Side-chain changes in a minibinder against an ERCC4 domain-containing protein

The target is an ERCC4 domain-containing protein from Paenibacillus, possibly a single domain of it: MNLFAVKLEGTRCGLIKSFLEDNYVCAGDPVVGDLETSGREDIRSTLAASGAYQEQELEEALSSLDAFVNVMQDGDYVLIADEEWVYLGDLGDYFYDGREENMKGGTAHRRGVTWLKSLPRSGVNSAVQALLASDKEVTRYSGVLPAARMDLWLADSSAGDGEAVHSPARVDEATIAEALAVLKAALHSPDAERRERAAAAILHYAR

The starting binder is: SIKEEIRELKAEMNFLHKEMVKVLAKMEANAGSDDEALKSELQRLKERYREKLQATAKLIKYALIEYFNQ

The predicted pose of the binder on its target:
Amino acid sequence: MNLFAVKLEGTRCGLIKSFLEDNYVCAGDPVVGDLETSGREDIRSTLAASGAYQEQELEEALSSLDAFVNVMQDGDYVLIADEEWVYLGDLGDYFYDGREENMKGGTAHRRGVTWLKSLPRSGVNSAVQALLASDKEVTRYSGVLPAARMDLWLADSSAGDGEAVHSPARVDEATIAEALAVLKAALHSPDAERRERAAAAILHYAR
Amino acid sequence: SIKEEIRELKAEMNFLHKEMVKVLAKMEANAGSDDEALKSELQRLKERYREKLQATAKLIKYALIEYFNQ
């Protein structure tokens, strides 16, 4: 599981509302068509054949498209940001939307996103600040990610974010209650390891 | 398993996005024509997507707690 930042520049700065409302993100140059079955070298050949790039420009375009199409996986996390907010989402699979307005607007290469959380940009941890400061269109976080609760890890704990549990969540309290009920039932499992894991998970949640 | 359920729901959401792209492309090709059947189909696809999105979000939160079972 990885975390990526997708940078919104130029005409893409106005797209955050569309991404949030329509549950997607986009990246990469629209010069090329559908890449669903394309590896890095297939993408390189297609970009080169377009004749639109000098050598360095080609490598930058390839880096963005390959990262978006092939390095990103279903279930990885994505961050996008505007000047005030950072938005965390869970990535779905790549798809292509080659309508003329998307080709012109640079939005043809897409991934579905389940948006999970928003935080003030000033309230994210230093690792996320550095990730968002990258000048690349698509940047993979190279550090260590937590095994669980990525949504809590994003916040800067030194900023007095003791109210991280107060963040508006898309998942309601009834769903949380169902999850806890499953763990409580596991406390009565005949398997001692299962009892111990359930107890640990409940205590971790309660912190 | 919850991982398998999440994967299946995301596969359905990806399929629904591709179907919405097809309907939107047909609506674009019919510019100046107000095709109620295409608008209705798009709305149905959006509603199905929203249902799967809500189910996926619930399972992702649940999976954050159940990681020890994987």
């Amino acid at each position: 599981m990885n975390l990526f930042a997708v940078k919104l520049e130029g005409t893409r700065c106005g797209l955050i509302k569309s991404f949030l409302e329509d549950n997607y993100v986009c990246a990469g140059d629209p010069v090329v068509g559908d890449l669903e079955t394309s590896g890095r070298e297939d993408i390189r050949s297609t970009l080169a054949a377009s004749g639109a790039y000098q050598e360095q420009e080609l490598e930058e375009a390839l880096s963005s498209l390959d990262a978006f199409v092939n390095v990103m996986q279903d279930g990885d996390y994505v961050l996008i940001a505007d000047e005030e907010w950072v938005y965390l989402g869970d990535l779905g699979d790549y798809f292509y939307d080659g309508r003329e307005e998307n080709m012109k607007g640079g939005t043809a290469h897409r991934r579905g996103v389940t948006w999970l959380k928003s935080l003030p940009r000033s309230g994210v941890n230093s690792a996320v600040q550095a990730l968002l400061a990258s000048d690349k269109e698509v940047t993979r976080y190279s550090g260590v990610l937590p095994a669980a609760r990525m949504d809590l890890w994003l916040a800067d704990s030194s900023a007095g974010d003791g109210e991280a549990v107060h963040s508006p969540a898309r998942v309601d309290e009834a769903t949380i209650a169902e999850a806890l009920a499953v763990l409580k039932a596991a406390l009565h499992s005949p398997d001692a390891e299962r009892r111990e894991r359930a107890a640990a998970a409940i205590l971790h949640y309660a912190r | 398993s919850i991982k398998e359920e999440i994967r299946e729901l995301k596969a359905e959401m990806n399929f629904l996005h591709k179907e919405m792209v097809k309907v939107l492309a047909k609506m674009e090709a019919n510019a100046g024509s107000d095709d109620e059947a295409l608008k209705s189909e798009l709305q149905r696809l959006k509603e199905r997507y929203r249902e799967k999105l809500q189910a996926t979000a619930k399972l992702i939160k649940y999976a954050l707690i159940e990681y020890f079972n994987q």

All structures and effects on binding described here come from computation, not from experiment.

The first step is A57V, in the binder's second helix, where alanine only grazes target T114. With this change, the starting design is predicted to be outperformed as a binder. Valine packs against T114, probably filling space that a methyl group leaves open, although binder N14 stops packing on target D93. A57V is kept.

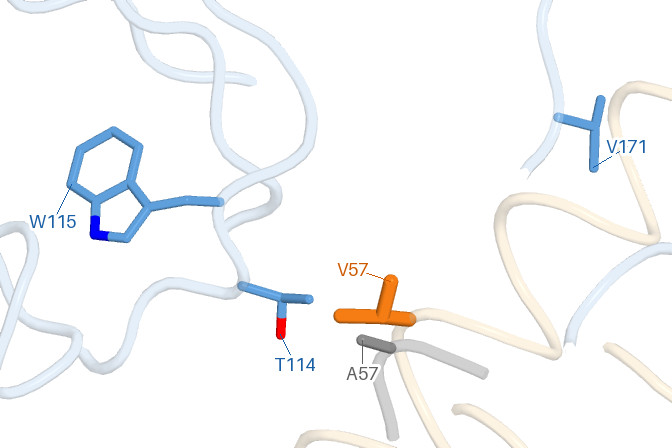
A57V beside target T114, W115 and V171, with the old side chain gray, the new one orange and target residues blue. In every panel, a dashed line is a polar contact in that particular model; the text counts only contacts that most of the models share.

The next step combines K18F, E28A and I60T. In the first helix, K18 forms a salt bridge with target E36 and rests on F95, while E28 pairs with target R99 near the like-charged E101. In the second, I60 packs against target D90, T114 and L116. The model says the trio greatly weakens the interface, and finds no reliable pose. Losing two salt bridges and some nonpolar bulk could explain this, but the effects cannot be separated. All three are dropped.

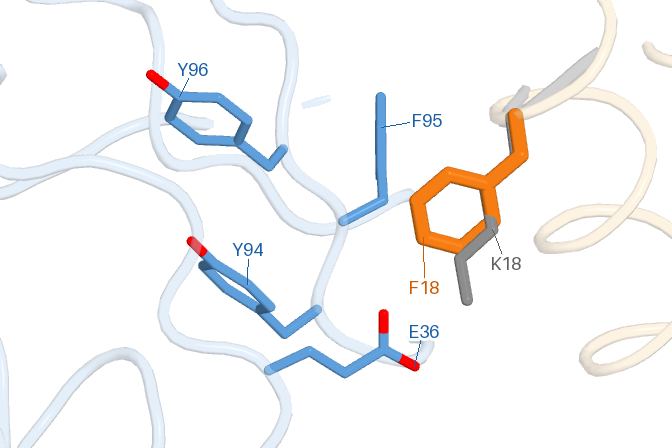
K18F on the earlier pose, near target E36 and F95.

N14I, K18Q and K61R follow together. N14 hydrogen-bonds to the backbone of target D93, K18 meets target E36 and F95, and K61 brushes target L116. The computed verdict is a large loss, with no dependable placement. Isoleucine cannot make the side-chain hydrogen bond and glutamine lacks lysine's charge, though neither can be blamed individually. The set is discarded.

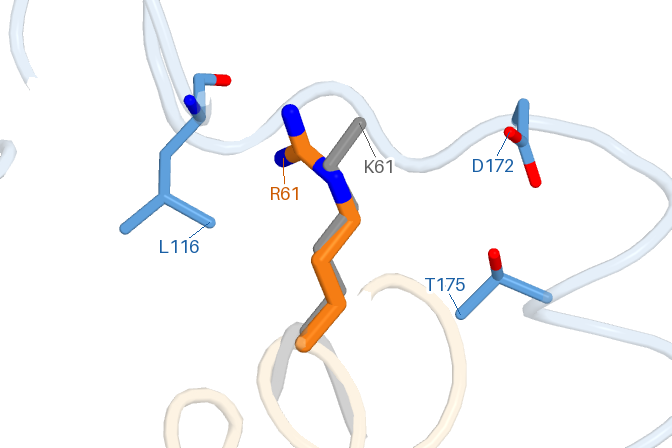
K61R on the earlier pose, near target L116, D172 and T175.

K10H replaces a first-helix lysine that forms salt bridges with target D74 and D90 and a hydrogen bond to the L91 backbone. This variant's predicted binding is far weaker than that of the best design so far, and its pose is uncertain. Histidine, shorter and mostly neutral, probably cannot satisfy both carboxylates. K10 stays.

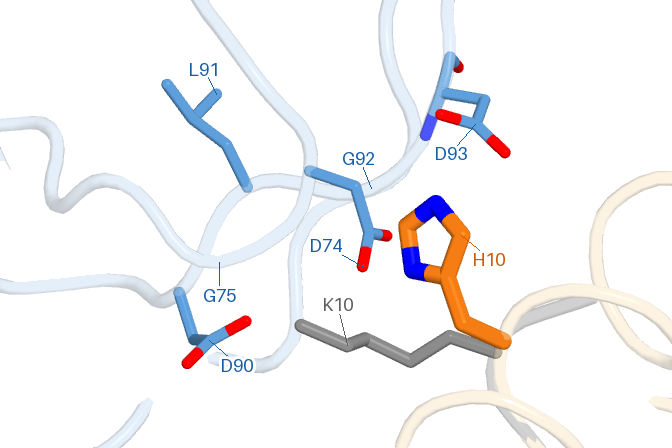
K10H on the earlier pose, near target D74, D90 and L91.

Another step joins N14D, L24V and L64I. N14 bonds to the target's D93 backbone, L24 leans on target R99, and L64 lightly touches target R149 and D151. If these go ahead, the best design so far is expected to remain much the better binder, so they are rejected. No convincing pose emerges. An added negative charge beside D93 may be unfavorable, as may two beta-branched residues within helices.

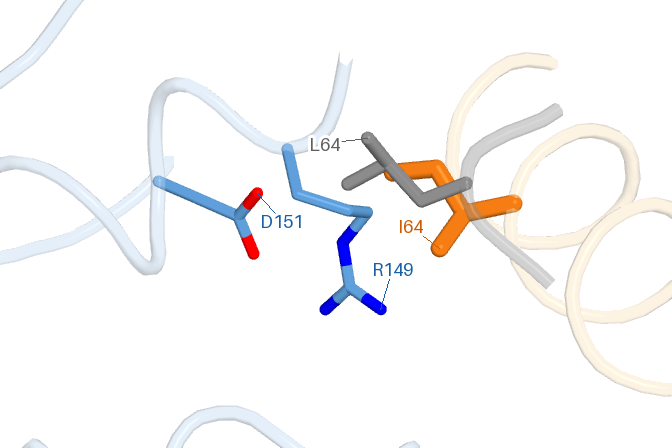
L64I on the earlier pose, near target R149 and D151.

E28W alters only the glutamate that packs against and pairs with target R99. The model indicates a much weaker interface and cannot place the binder with confidence. Tryptophan can stack on arginine, but here that apparently fails to replace the charge pair, and its bulk may be hard to accommodate. E28 stays.

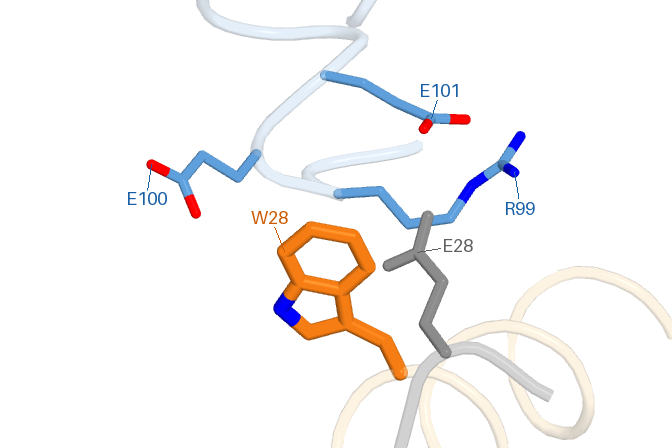
E28W near target R99, E100 and E101.

N14F exchanges the amide that bonds to the target's D93 backbone for an aromatic ring. The predicted result is a loss. F14 packs on target F95 in a shifted pose, where binder K18 leaves F95 and binder K61 gains a hydrogen bond to the target's L116 backbone. The new contacts seem not to repay those given up, and N14 is retained.

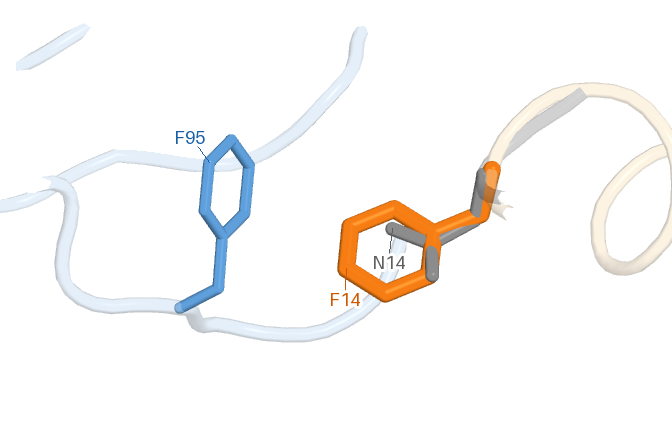
N14F near target F95, with the old binder laid onto the new pose.

F68R changes a residue near the end of the second helix that scarcely reaches target R149. Binding of this variant is predicted to be stronger than that of the best design so far. Arginine itself only skims target A147, but the binder shifts, bringing its L64 against target Y77 and its I65 against target R149. The benefit probably comes from this reseating. F68R is carried forward.

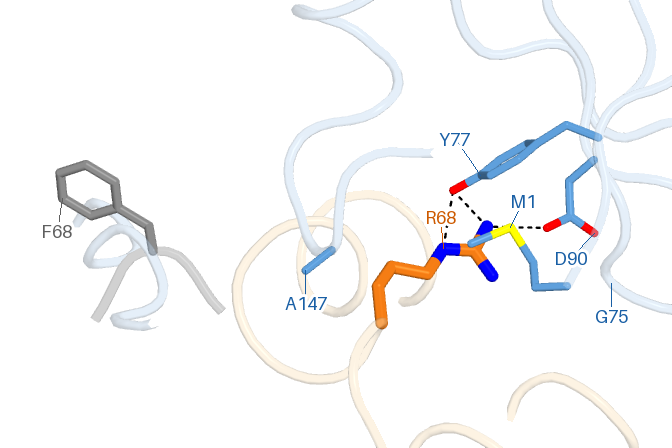
F68R near target Y77, D90 and A147, with the old binder laid onto the new pose.

N14S shortens an asparagine that now hydrogen-bonds to the backbone of both target D93 and Y94. With serine in place, the best design so far is expected to remain the better binder. S14 makes only faint contact with D93. As with phenylalanine, the backbone bonding is gone, suggesting that this site needs both polarity and reach. N14 stays.

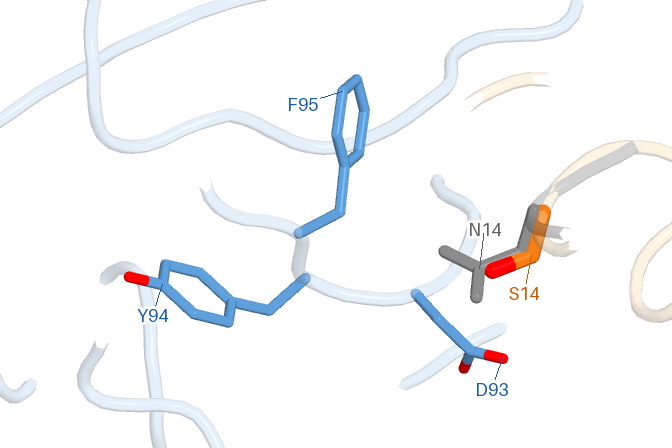
N14S near target D93, Y94 and F95.

M13Q, K26E and R68Y come as one step. M13 grazes target T114, K26 has no lasting target contact, and R68 skims target A147. According to the model, together they strengthen the interface. Q13 packs on target G112, E26 remains unengaged, and Y68 hydrogen-bonds to target Y77 while packing on A148.

The pose also moves. Binder R50 gains a salt bridge with target D22, and V57 takes over from binder Y49 and L53 in packing on target N23. Binder N14 now packs on target D93 instead of bonding to its backbone. Tyrosine's ring and hydroxyl plausibly suit their site, but the credit belongs to the group, and all three are kept.

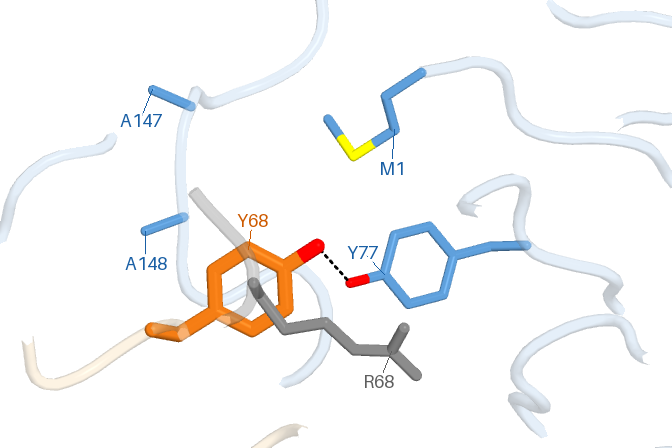
R68Y near target Y77, A147 and A148, with the old binder laid onto the new pose.

F15E replaces a first-helix phenylalanine that has no persistent contact with the target. The computed verdict is a large loss. E15 makes none either, but the pose shifts and binder Q13 leaves target G112. Direct contacts explain little here; the ring may support the binder's own structure. F15 stays.

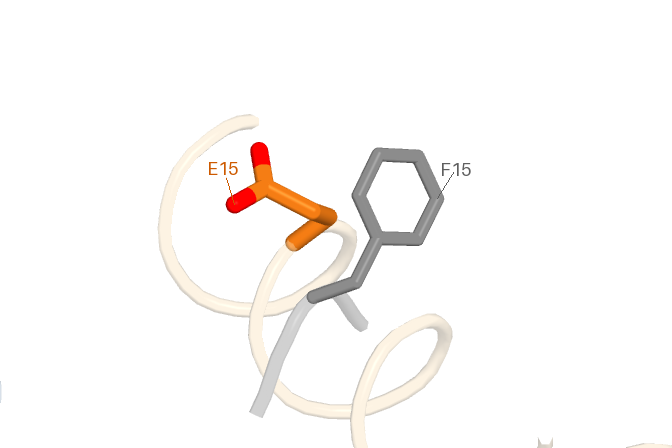
F15E with the old binder laid onto the new pose and no target residue close enough to draw.

E28T puts a small, neutral residue in place of the glutamate paired with target R99. This variant is predicted to bind more weakly than the best design so far. Threonine holds no steady contact with the target. Since both a larger and a smaller neutral residue fall short, glutamate's charge and length probably matter, and it is retained.

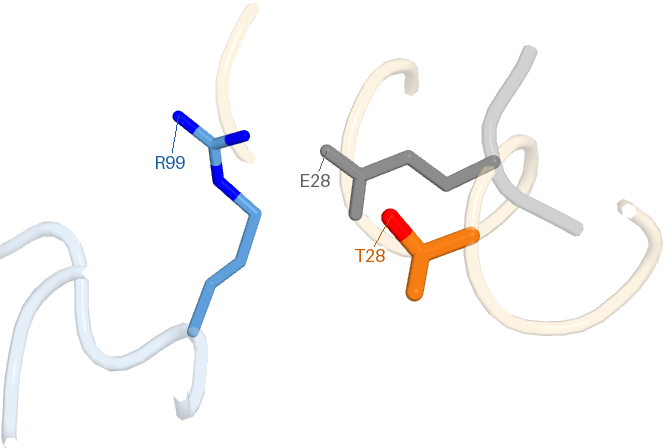
E28T near target R99.

E8I, V21K and Y68L are then made together. E8 has no regular partner on the target, V21 packs against target F95 and D97, and Y68 engages target Y77 and A148. If they are adopted, binding is expected to fall far below that of the best design so far, so none is kept. The pose is unreliable. Lysine may fit poorly against F95, and leucine cannot hydrogen-bond to Y77, but no single cause is isolated.

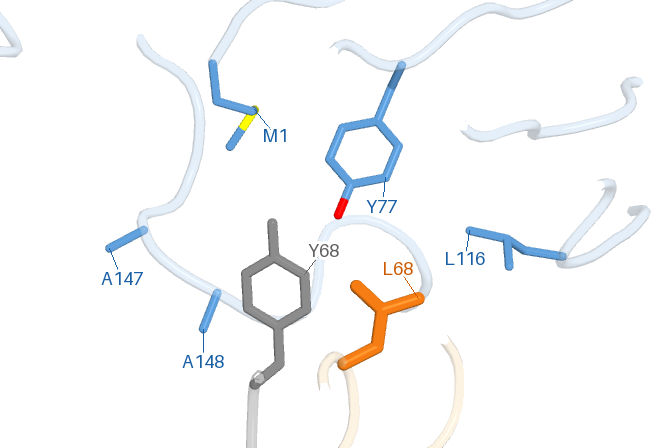
Y68L near target Y77, A147 and A148.

K10M swaps the lysine held by target D74, D90 and the L91 backbone for an uncharged chain of similar length. The model says this severely weakens the interface, leaving no trustworthy pose. Taken with histidine, the result suggests that the site depends on the charged amino group, and reach alone is insufficient. K10 stays.

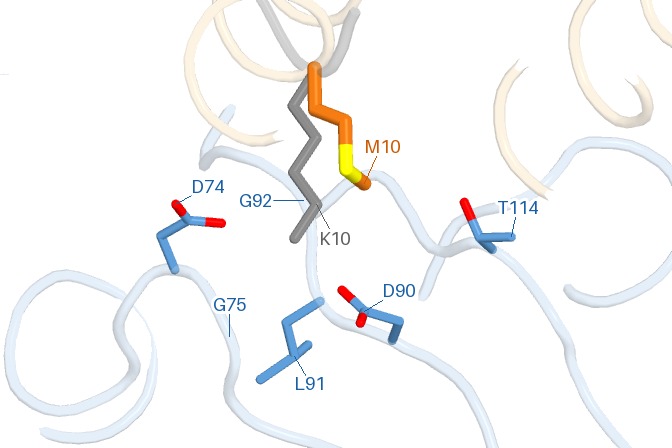
K10M on the earlier pose, near target D74, D90 and L91.

R48M changes a second-helix arginine that makes no sustained target contact. The predicted effect is about neutral. The pose shifts, but methionine also stays clear of the target, which probably explains the tolerance. The change is not adopted.

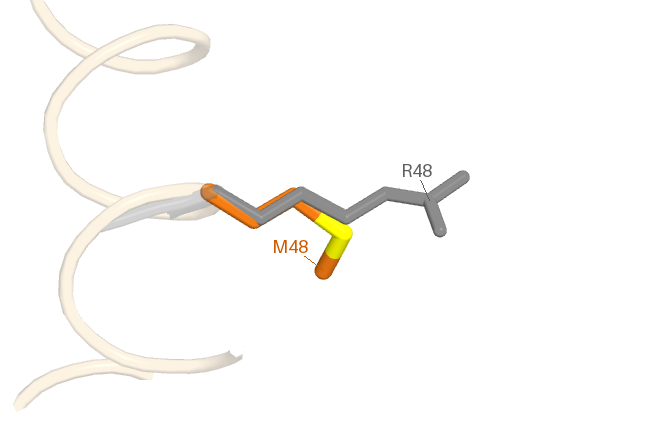
R48M with the old binder laid onto the new pose and no target residue close enough to draw.

Y49R replaces the neighboring tyrosine, which once packed on target N23 but now has no stable contact. Predicted binding for this variant is far weaker than for the best design so far, and no confident placement is found. The contacts do not explain this, though the ring may help hold the binder's helices together. Y49 stays.

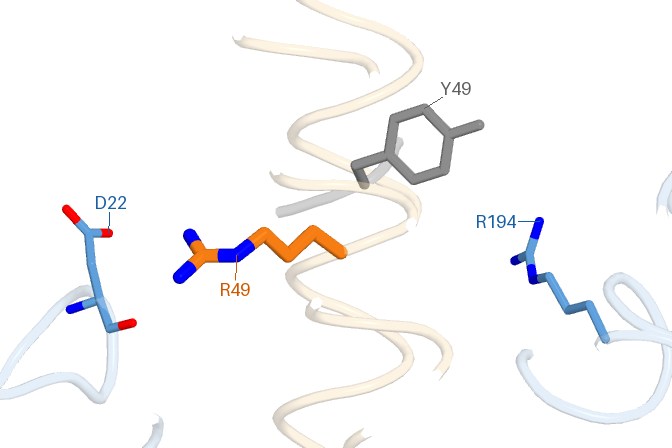
Y49R on the earlier pose, near target D22 and R194.

The best design overall carries M13Q, K26E, A57V and F68Y, the last reached by way of arginine. It is predicted to bind far better than the start, with a confidently modelled interface.

Its sequence is: SIKEEIRELKAEQNFLHKEMVKVLAEMEANAGSDDEALKSELQRLKERYREKLQATVKLIKYALIEYYNQ

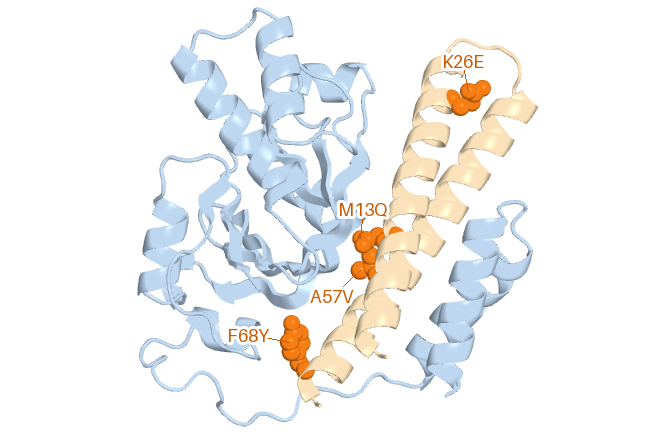
The final complex, with the target pale blue, the binder pale orange and side chains that differ from the start as orange spheres.

The predictions favor a first helix that matches the target's charges and exposed backbone. Single changes support lysine at binder position 10 for target D74 and D90, asparagine at 14 for the backbone around D93 and Y94, and glutamate at 28 for R99. Binder R7 also pairs with target D74 and K18 with E36, while binder H17, K18 and V21 cover target F95, though these roles are not tested individually.

On the second helix, the predictions favor valine over alanine at 57, packing on target T114 along with binder I60 and K61. Binder R50 pairs with target D22, and tyrosine at 68, supported only within a group, serves target Y77 and A148. The changes to avoid are neutralizing K10 or E28, making N14 shorter or aromatic, and putting charges in place of F15 or Y49, which appear important even without steady contact with the target.